# Reading an antibody interface, swap by swap

Our starting design is an antibody Fv, a paired heavy-chain and light-chain variable domain, set against a putative gamma-glutamylcyclotransferase from Subdoligranulum sp. APC924/74. Every structure and every change in binding here comes from prediction, not measurement.

Target: MNNRPVFVYGTLMTGQCADNRLEGAVFAGPARLDGYALYDLGRYPGIVAQPGGTVWGELWYTDDQTVEQMDLYEEEGSLYRRSPVRVLCGGTLREAEAYVYLHEVQGEPWTERWHAR

Starting design: VH: DVQLQESGPSLVKPSQTLSLTCSVTGDSITSREWSWIRKFPGNRLEYMGYVSRDGDTYYNPSLKSRISITRDTSKNQYYLDLNSVTTEDTATYYCANDAGIYWGQGTLVTVSA VL: DIVLTQSPATLSVTPGNSVSLSCRASQSIKDYLHWYQQKSHESPRLLIKFASRLLSGIPSRFSGSGSGTDFTLSINSVETEDFGMYFCQQTKNNLWTFGGGTKLEIK

Co-folded model of the target and the binder:
């Protein structure tokens, strides 16, 4: 049932504007994704692959229906790609999926943890 | 519930501007990326370009000197303008979200003298 | 431009039999290859993203495979509702391109 691990780092995180989209999912804990950099894109963040980068977020276990709705919310396929990643959670490296930004980024990376402006 | 519908002329003369409207219901125009795709006679599909959530655009380089994609957030519509058309621009024009989930029904535009 | 070549152009099949449709890219597109179905008088319908990821609501008789330059859409036990055009699309670069299509028709 809740067998879909997702790493969230932006608007879907606890206390952020879209966190209700994970209602009914199981929170596993704060998590760290290495090898990616976080960018502020205005009203929302994005991550891109970046050797040496670090992104702090959350690991959740959810289901297929919720992932389908997240894909619609994230414009998966054009704006983001739902991609396999490994995240450190509770001292253990866990398999998960994350939404990786598909457009070009500019400027300096945001800090390792996103917060809405 | 997201629905898209193309509207505009079905016949355009060569050298004129082809102008189409996509009306979006069930979602805000600023929440997604919106594209135009056309299908030529003989079933060839061509991606024309998109407008982003923030209003930035990308255009197919083969069309870049002739194409404009704009939007009106108060009407929840986005638009295609294609200048200086020729008979080679005869096609069925589709609006869609850029992820390819929601499509209009398509509108045939014939370019003929 | 990345050119996608679909073969065959037309594929005739008796319902109940299985088919495979080919899409070949002119250069590596990794798995940035998607499949659409378009029936007569309908808009395109996305079936498969990223070579093998079947969208929700698409029958499980559809599957995709491949990576790099050679891709296959398979339909196990074709049903009468499956007849129509099938297009592949690549999104590896900013200039998205489609294949020329395969018409799936009743034998």

Numbering runs sequentially along each chain. The Fv sits over an acidic target loop running from E75 to L79. Heavy-chain R32 and N97 engage target E75, while light-chain K49 and R53 form salt bridges with target E76. On one flank, heavy-chain R53 lies against target Y44 and L79; on the other, light-chain D31 pairs with target R81. This design is our first reference, the running best against which a variant is judged.

## Light-chain N to R at position 94

Can you say whether this swap in CDR-L3 raises predicted binding?

Result: It does. Neither side chain holds a steady target contact, and heavy-chain E33 loses its hydrogen bond to target H103, so the contacts leave the gain unexplained. The variant becomes the reference.

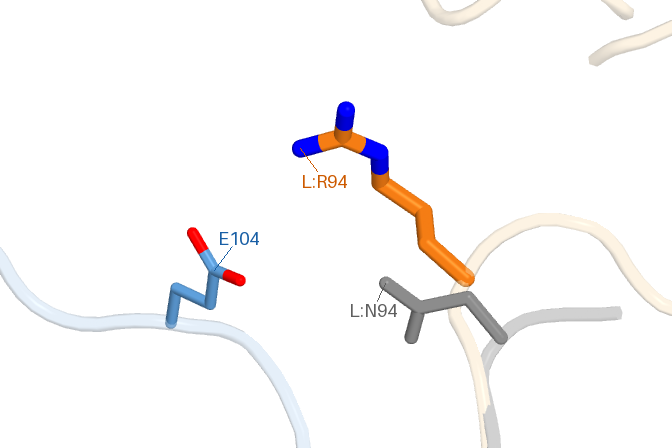
Light-chain N to R at position 94 near target E104, with the old side chain gray, the new one orange and target residues blue. In every panel, a dashed line is a polar contact in that particular model; the text counts only contacts that most of the models share.

## Light-chain A to S at position 51 and W to R at position 96

What do these swaps do to the modelled strength of the complex?

Result: They strengthen it. Position 51, in CDR-L2, stays clear of the target. In CDR-L3, R96 only grazes target S78, where tryptophan rested. Meanwhile heavy-chain D98 gains a hydrogen bond to that serine, and heavy-chain E33 regains its bond to target H103. A more polar setting may suit the serine, though neither swap can claim the credit alone. Both carry forward.

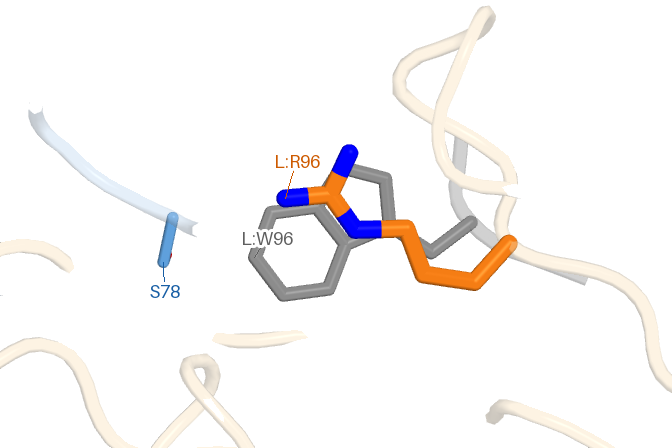
Light-chain W to R at position 96, with target S78.

## Heavy-chain T to I at position 30

What's the predicted binding outcome of this CDR-H1 swap?

Result: No meaningful shift. Both residues hydrogen-bond to target R43 through their own backbone, which probably makes the side chain unimportant. We keep threonine.

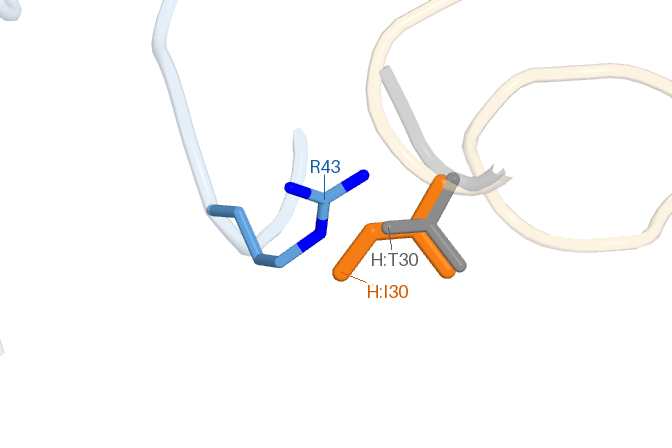
Heavy-chain T to I at position 30, with target R43.

## Light-chain R to H at position 53

Does this CDR-L2 swap raise predicted binding?

Result: It doesn't; it lowers it sharply. Arginine forms a salt bridge with target E76, despite lying near the positive target residues R81 and R82. Histidine, shorter and mostly neutral, merely brushes R81. The bridge apparently outweighs any repulsion, and new packing between light-chain Y32 and target L102 cannot compensate. Arginine stays.

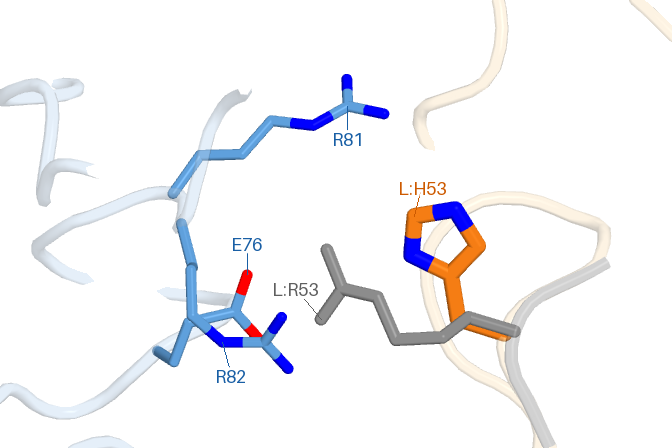
Light-chain R to H at position 53, with target E76, R81 and R82.

## Heavy-chain D to A at position 98, light-chain F to W at position 50

What does this pair do to the computed strength of the complex?

Result: Strengthens it. In CDR-L2, W50 keeps phenylalanine's contacts with target G77 and R81, reaches L102 and hydrogen-bonds to E76, as its ring NH allows. In CDR-H3, A98 gives up the bond to target S78 but removes a negative charge beside an acidic loop. Heavy-chain E33 and light-chain R96 now bond to that serine, and heavy-chain Y50 meets target H103. Either swap could help; both enter the reference.

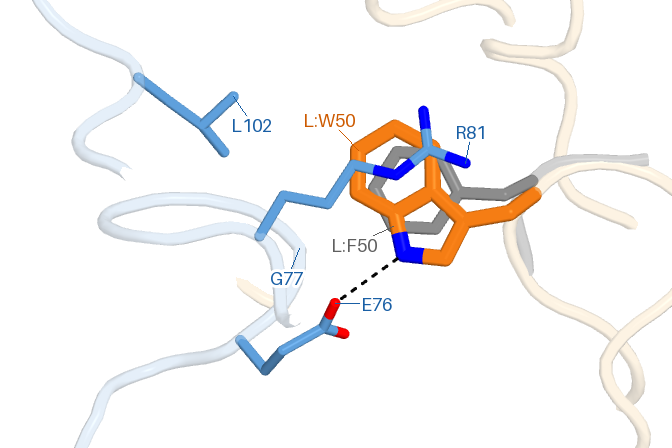
Light-chain F to W at position 50, with target E76, G77, R81 and L102.

## Light-chain R to K at position 96

What's the modelled binding outcome of lysine here?

Result: No real shift. Lysine keeps the charge but loses the hydrogen bond to target S78. Heavy-chain Y50 also leaves target H103, and heavy-chain R53 loses its bond to the target Y73 backbone. These contacts seem individually dispensable. The reference stands.

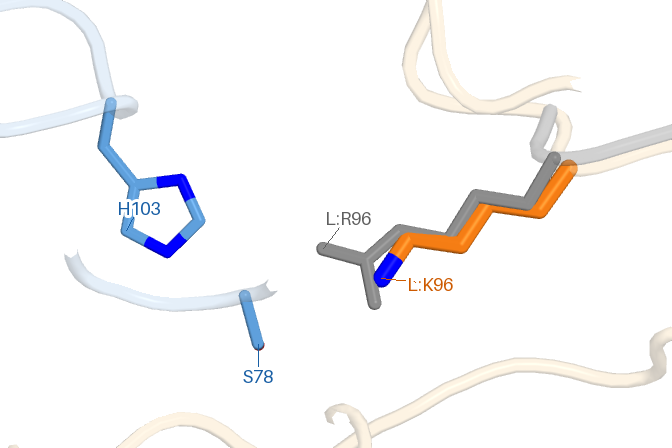
Light-chain R to K at position 96, with target S78 and H103.

## Heavy-chain I to F at position 29

Can you say whether this larger CDR-H1 side chain raises predicted binding?

Result: It doesn't; binding is flat. Neither residue steadily contacts the target. Heavy-chain E33 and N97 gain contacts with target E75, while heavy-chain R53 loses its bond to target Y73, perhaps an even trade. The swap is set aside.

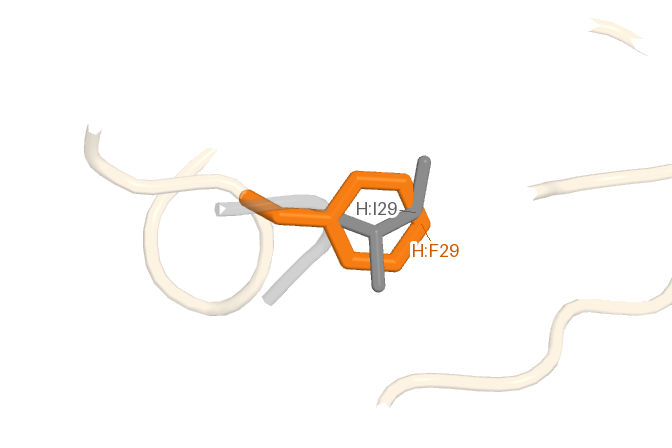
Heavy-chain I to F at position 29, with no target residue close enough to draw.

## Heavy-chain R to S at position 53, light-chain R to K at position 53

What does replacing both arginines do to the complex's predicted strength?

Result: Weakens it. In CDR-H2, heavy-chain serine hydrogen-bonds to target Y44 but gives up arginine's packing against Y44 and L79 and its bond to the Y73 backbone. Light-chain lysine, though still positive, loses the bridge to target E76 and a bond to the target R82 backbone. Either loss could be responsible, and neither swap is kept.

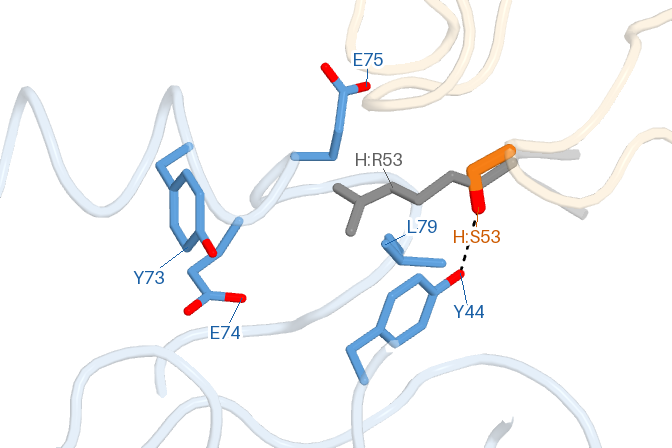
Heavy-chain R to S at position 53, with target Y44, Y73, E74, E75 and L79.

## Heavy-chain R to K at position 32; light-chain D to G at 31, Y to H at 32 and S to F at 56

What's the computed binding outcome of these swaps together?

Result: A large reduction. Heavy-chain K32 still lies against target E75 but loses the salt bridge, along with a bond to the target L72 backbone. Light-chain G31 abandons the bridge to target R81, which light-chain H32 only skims, as tyrosine did. Light-chain F56 replaces a hydrogen bond to target E68 with packing. The combined polar losses plausibly explain the drop. The reference holds.

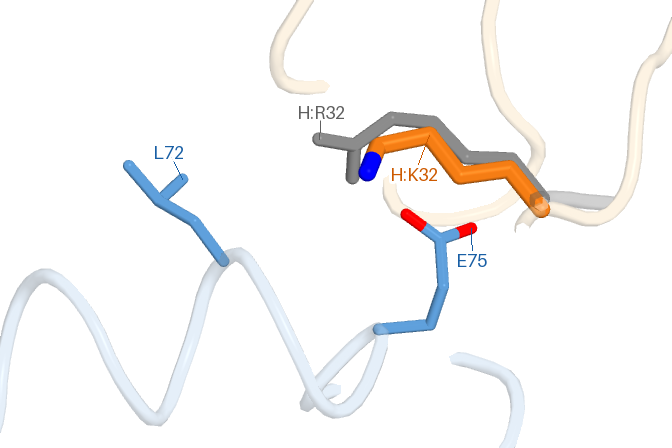
Heavy-chain R to K at position 32, with target L72 and E75.

## Heavy-chain E to D at position 33, Y to R at 50 and N to Y at 97; light-chain S to D at 56

Does this combination raise predicted binding?

Result: It doesn't; it lowers it greatly, and the modelled placement is too uncertain to read new contacts. In the reference, these positions engage target S78, L79, H103, E75 and E68. A bulky tyrosine might crowd E75, and light-chain D56 might repel E68, but that is conjecture. None is kept.

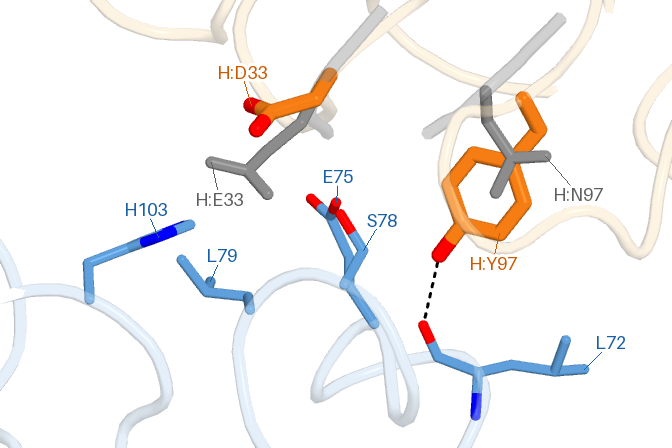
Heavy-chain E to D at position 33 and N to Y at position 97, with target L72, E75, S78, L79 and H103.

## Heavy-chain R to S at position 53 and N to T at position 97

What do these swaps do to the modelled strength of the complex?

Result: They weaken it. S53 again trades broad contact for a hydrogen bond to target Y44. In CDR-H3, T97 loses asparagine's bond to target E75, while heavy-chain E33 gains a backbone bond to that glutamate but brings like charge close. The recurring serine is a suspect, though never tested alone. We keep the reference.

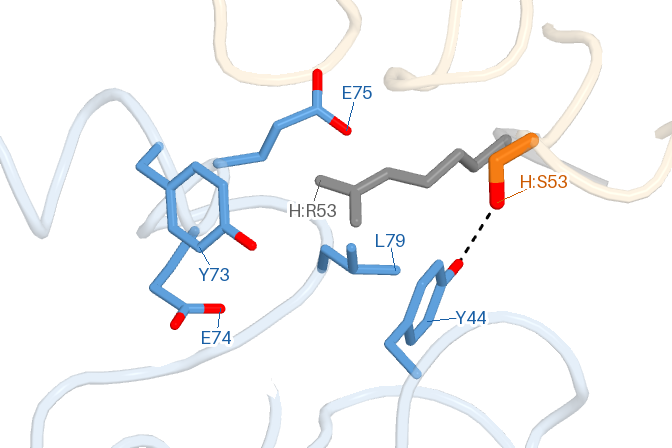
Heavy-chain R to S at position 53, with target Y44, Y73, E74, E75 and L79.

## Heavy-chain A to R at position 98, light-chain W to F at position 50

What's the predicted binding outcome of this pair?

Result: A steep reduction. Heavy-chain R98 reaches target S78 and H103, but heavy-chain E33 and Y50 lose their packing against H103, suggesting crowding. Light-chain F50 forfeits tryptophan's contacts with target E76 and L102. We cannot divide the blame, and both swaps are dropped.

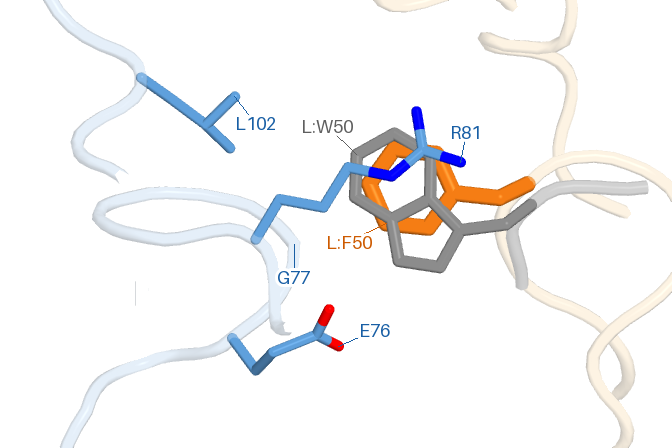
Light-chain W to F at position 50, with target E76, G77, R81 and L102.

## Heavy-chain I to F at position 29, R to N at 32 and D to Q at 54; light-chain T to V at 91

Can you say whether this set raises predicted binding?

Result: It does. Heavy-chain N32 replaces the salt bridge to target E75 with a hydrogen bond, so charge seems optional here. Heavy-chain Q54, longer than aspartate, reaches the target L41 backbone, and light-chain V91 lightly touches target G77. Heavy-chain F29, flat in effect alone, still makes no steady contact. Elsewhere, heavy-chain S31 meets target Y73, and heavy-chain E33 exchanges bonds to target S78 and H103 for a backbone bond to E75. The credit belongs to the set, which becomes the reference.

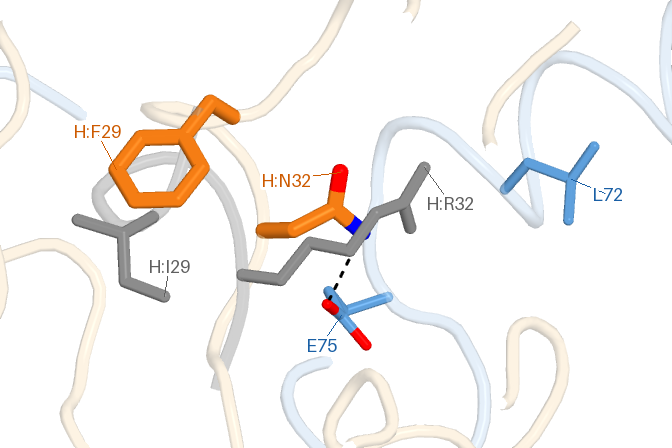
Heavy-chain R to N at position 32 and I to F at position 29, with target L72 and E75.

## Heavy-chain D to S at position 27 and R to G at position 53

What does this pair do to the computed strength of the complex?

Result: Weakens it. In CDR-H1, S27 loses a salt bridge to target R21. G53, lacking a side chain, leaves target Y44, L79 and Y73 altogether. Heavy-chain E33 returns to target H103, apparently without making up the difference. Neither swap carries forward.

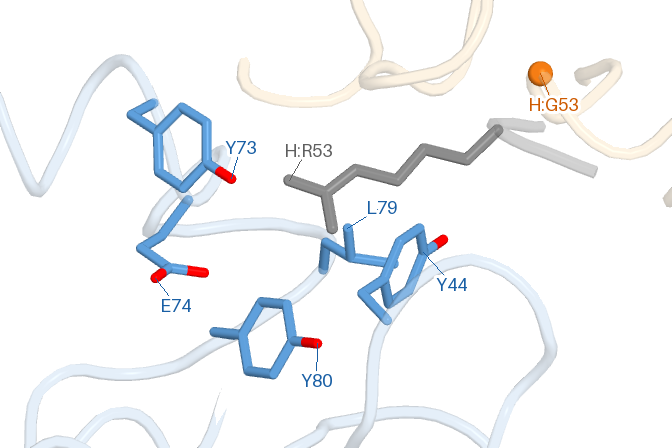
Heavy-chain R to G at position 53, with target Y44, Y73, E74, L79 and Y80.

## Heavy-chain A to G at position 98 and I to L at 101; light-chain Y to K at 32 and R to N at 53

What's the modelled binding outcome of this group?

Result: A large reduction. Heavy-chain G98 gains a backbone bond to target E75, but heavy-chain L101 loosens against target L72. Light-chain K32 loses tyrosine's faint contacts, and light-chain N53 releases target E76 and R82. The lost arginine is a likely contributor, given what histidine did there alone. The reference is unchanged.

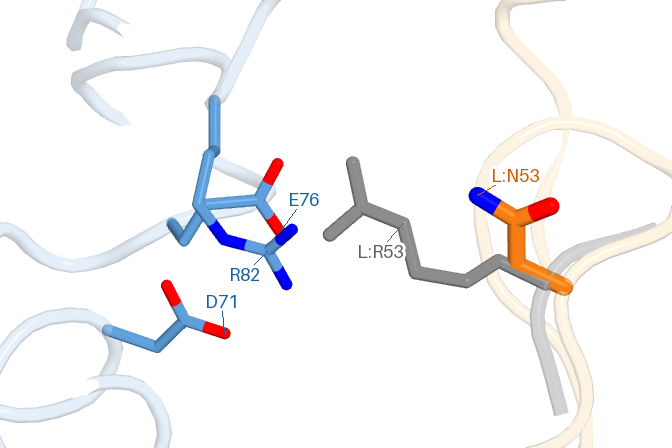
Light-chain R to N at position 53, with target D71, E76 and R82.

## Heavy-chain R to K at position 53

Does lysine at this CDR-H2 position raise predicted binding?

Result: It doesn't; binding is flat. Lysine preserves the packing against target Y44 and L79 and the bond to the Y73 backbone, adding a backbone bond to target R43. Unlike serine or glycine, it offers a long stem and a positive tip, which seem to suffice. We keep arginine.

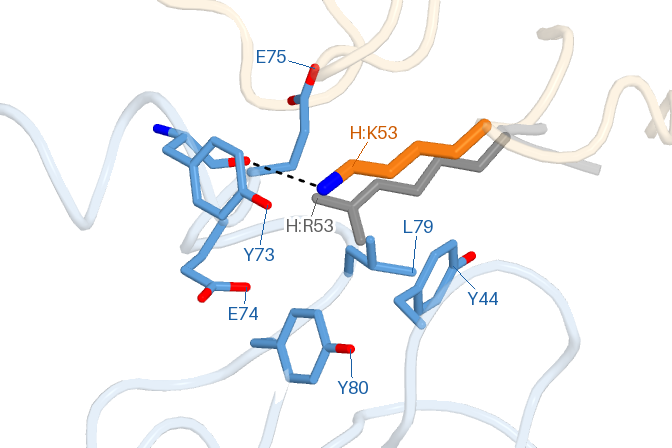
Heavy-chain R to K at position 53, with target Y44, Y73, E74, E75, L79 and Y80.

## What does this target want from a binder?

The best design is the reference that introduced heavy-chain F29, N32 and Q54 and light-chain V91. It also inherits heavy-chain A98 and light-chain W50, S51, R94 and R96. Its interface is confidently modelled, and its predicted binding is far better than the starting design's.

Final design: VH: DVQLQESGPSLVKPSQTLSLTCSVTGDSFTSNEWSWIRKFPGNRLEYMGYVSRQGDTYYNPSLKSRISITRDTSKNQYYLDLNSVTTEDTATYYCANAAGIYWGQGTLVTVSA VL: DIVLTQSPATLSVTPGNSVSLSCRASQSIKDYLHWYQQKSHESPRLLIKWSSRLLSGIPSRFSGSGSGTDFTLSINSVETEDFGMYFCQQVKNRLRTFGGGTKLEIK

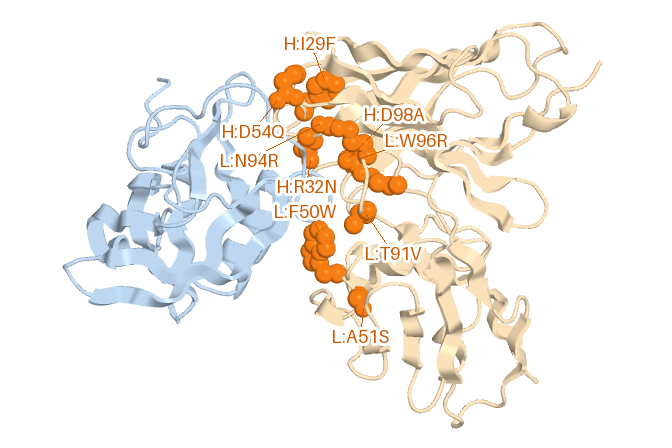
The whole final complex, with the target pale blue, the binder pale orange and side chains that differ from the start as orange spheres.

The predictions favor surrounding the target's acidic loop with hydrogen-bond donors and well-placed positive charge. The clearest preference is for arginine at light-chain 53, bridging to target E76 alongside light-chain K49. With less isolated evidence, they favor tryptophan at light-chain 50, asparagines at heavy-chain 32 and 97 for target E75, and a small residue at heavy-chain 98.

On the flanks, they favor long, basic arginine or lysine at heavy-chain 53, across target Y44 and L79. The best design also keeps heavy-chain I101 against target L72, and aspartates at heavy-chain 27 and light-chain 31 facing target R21 and R81.

The predictions argue against replacing light-chain R53, shortening heavy-chain 53 to serine or glycine, adding bulk at heavy-chain 97 or 98, and removing several polar contacts together, though most of these warnings rest on combined swaps.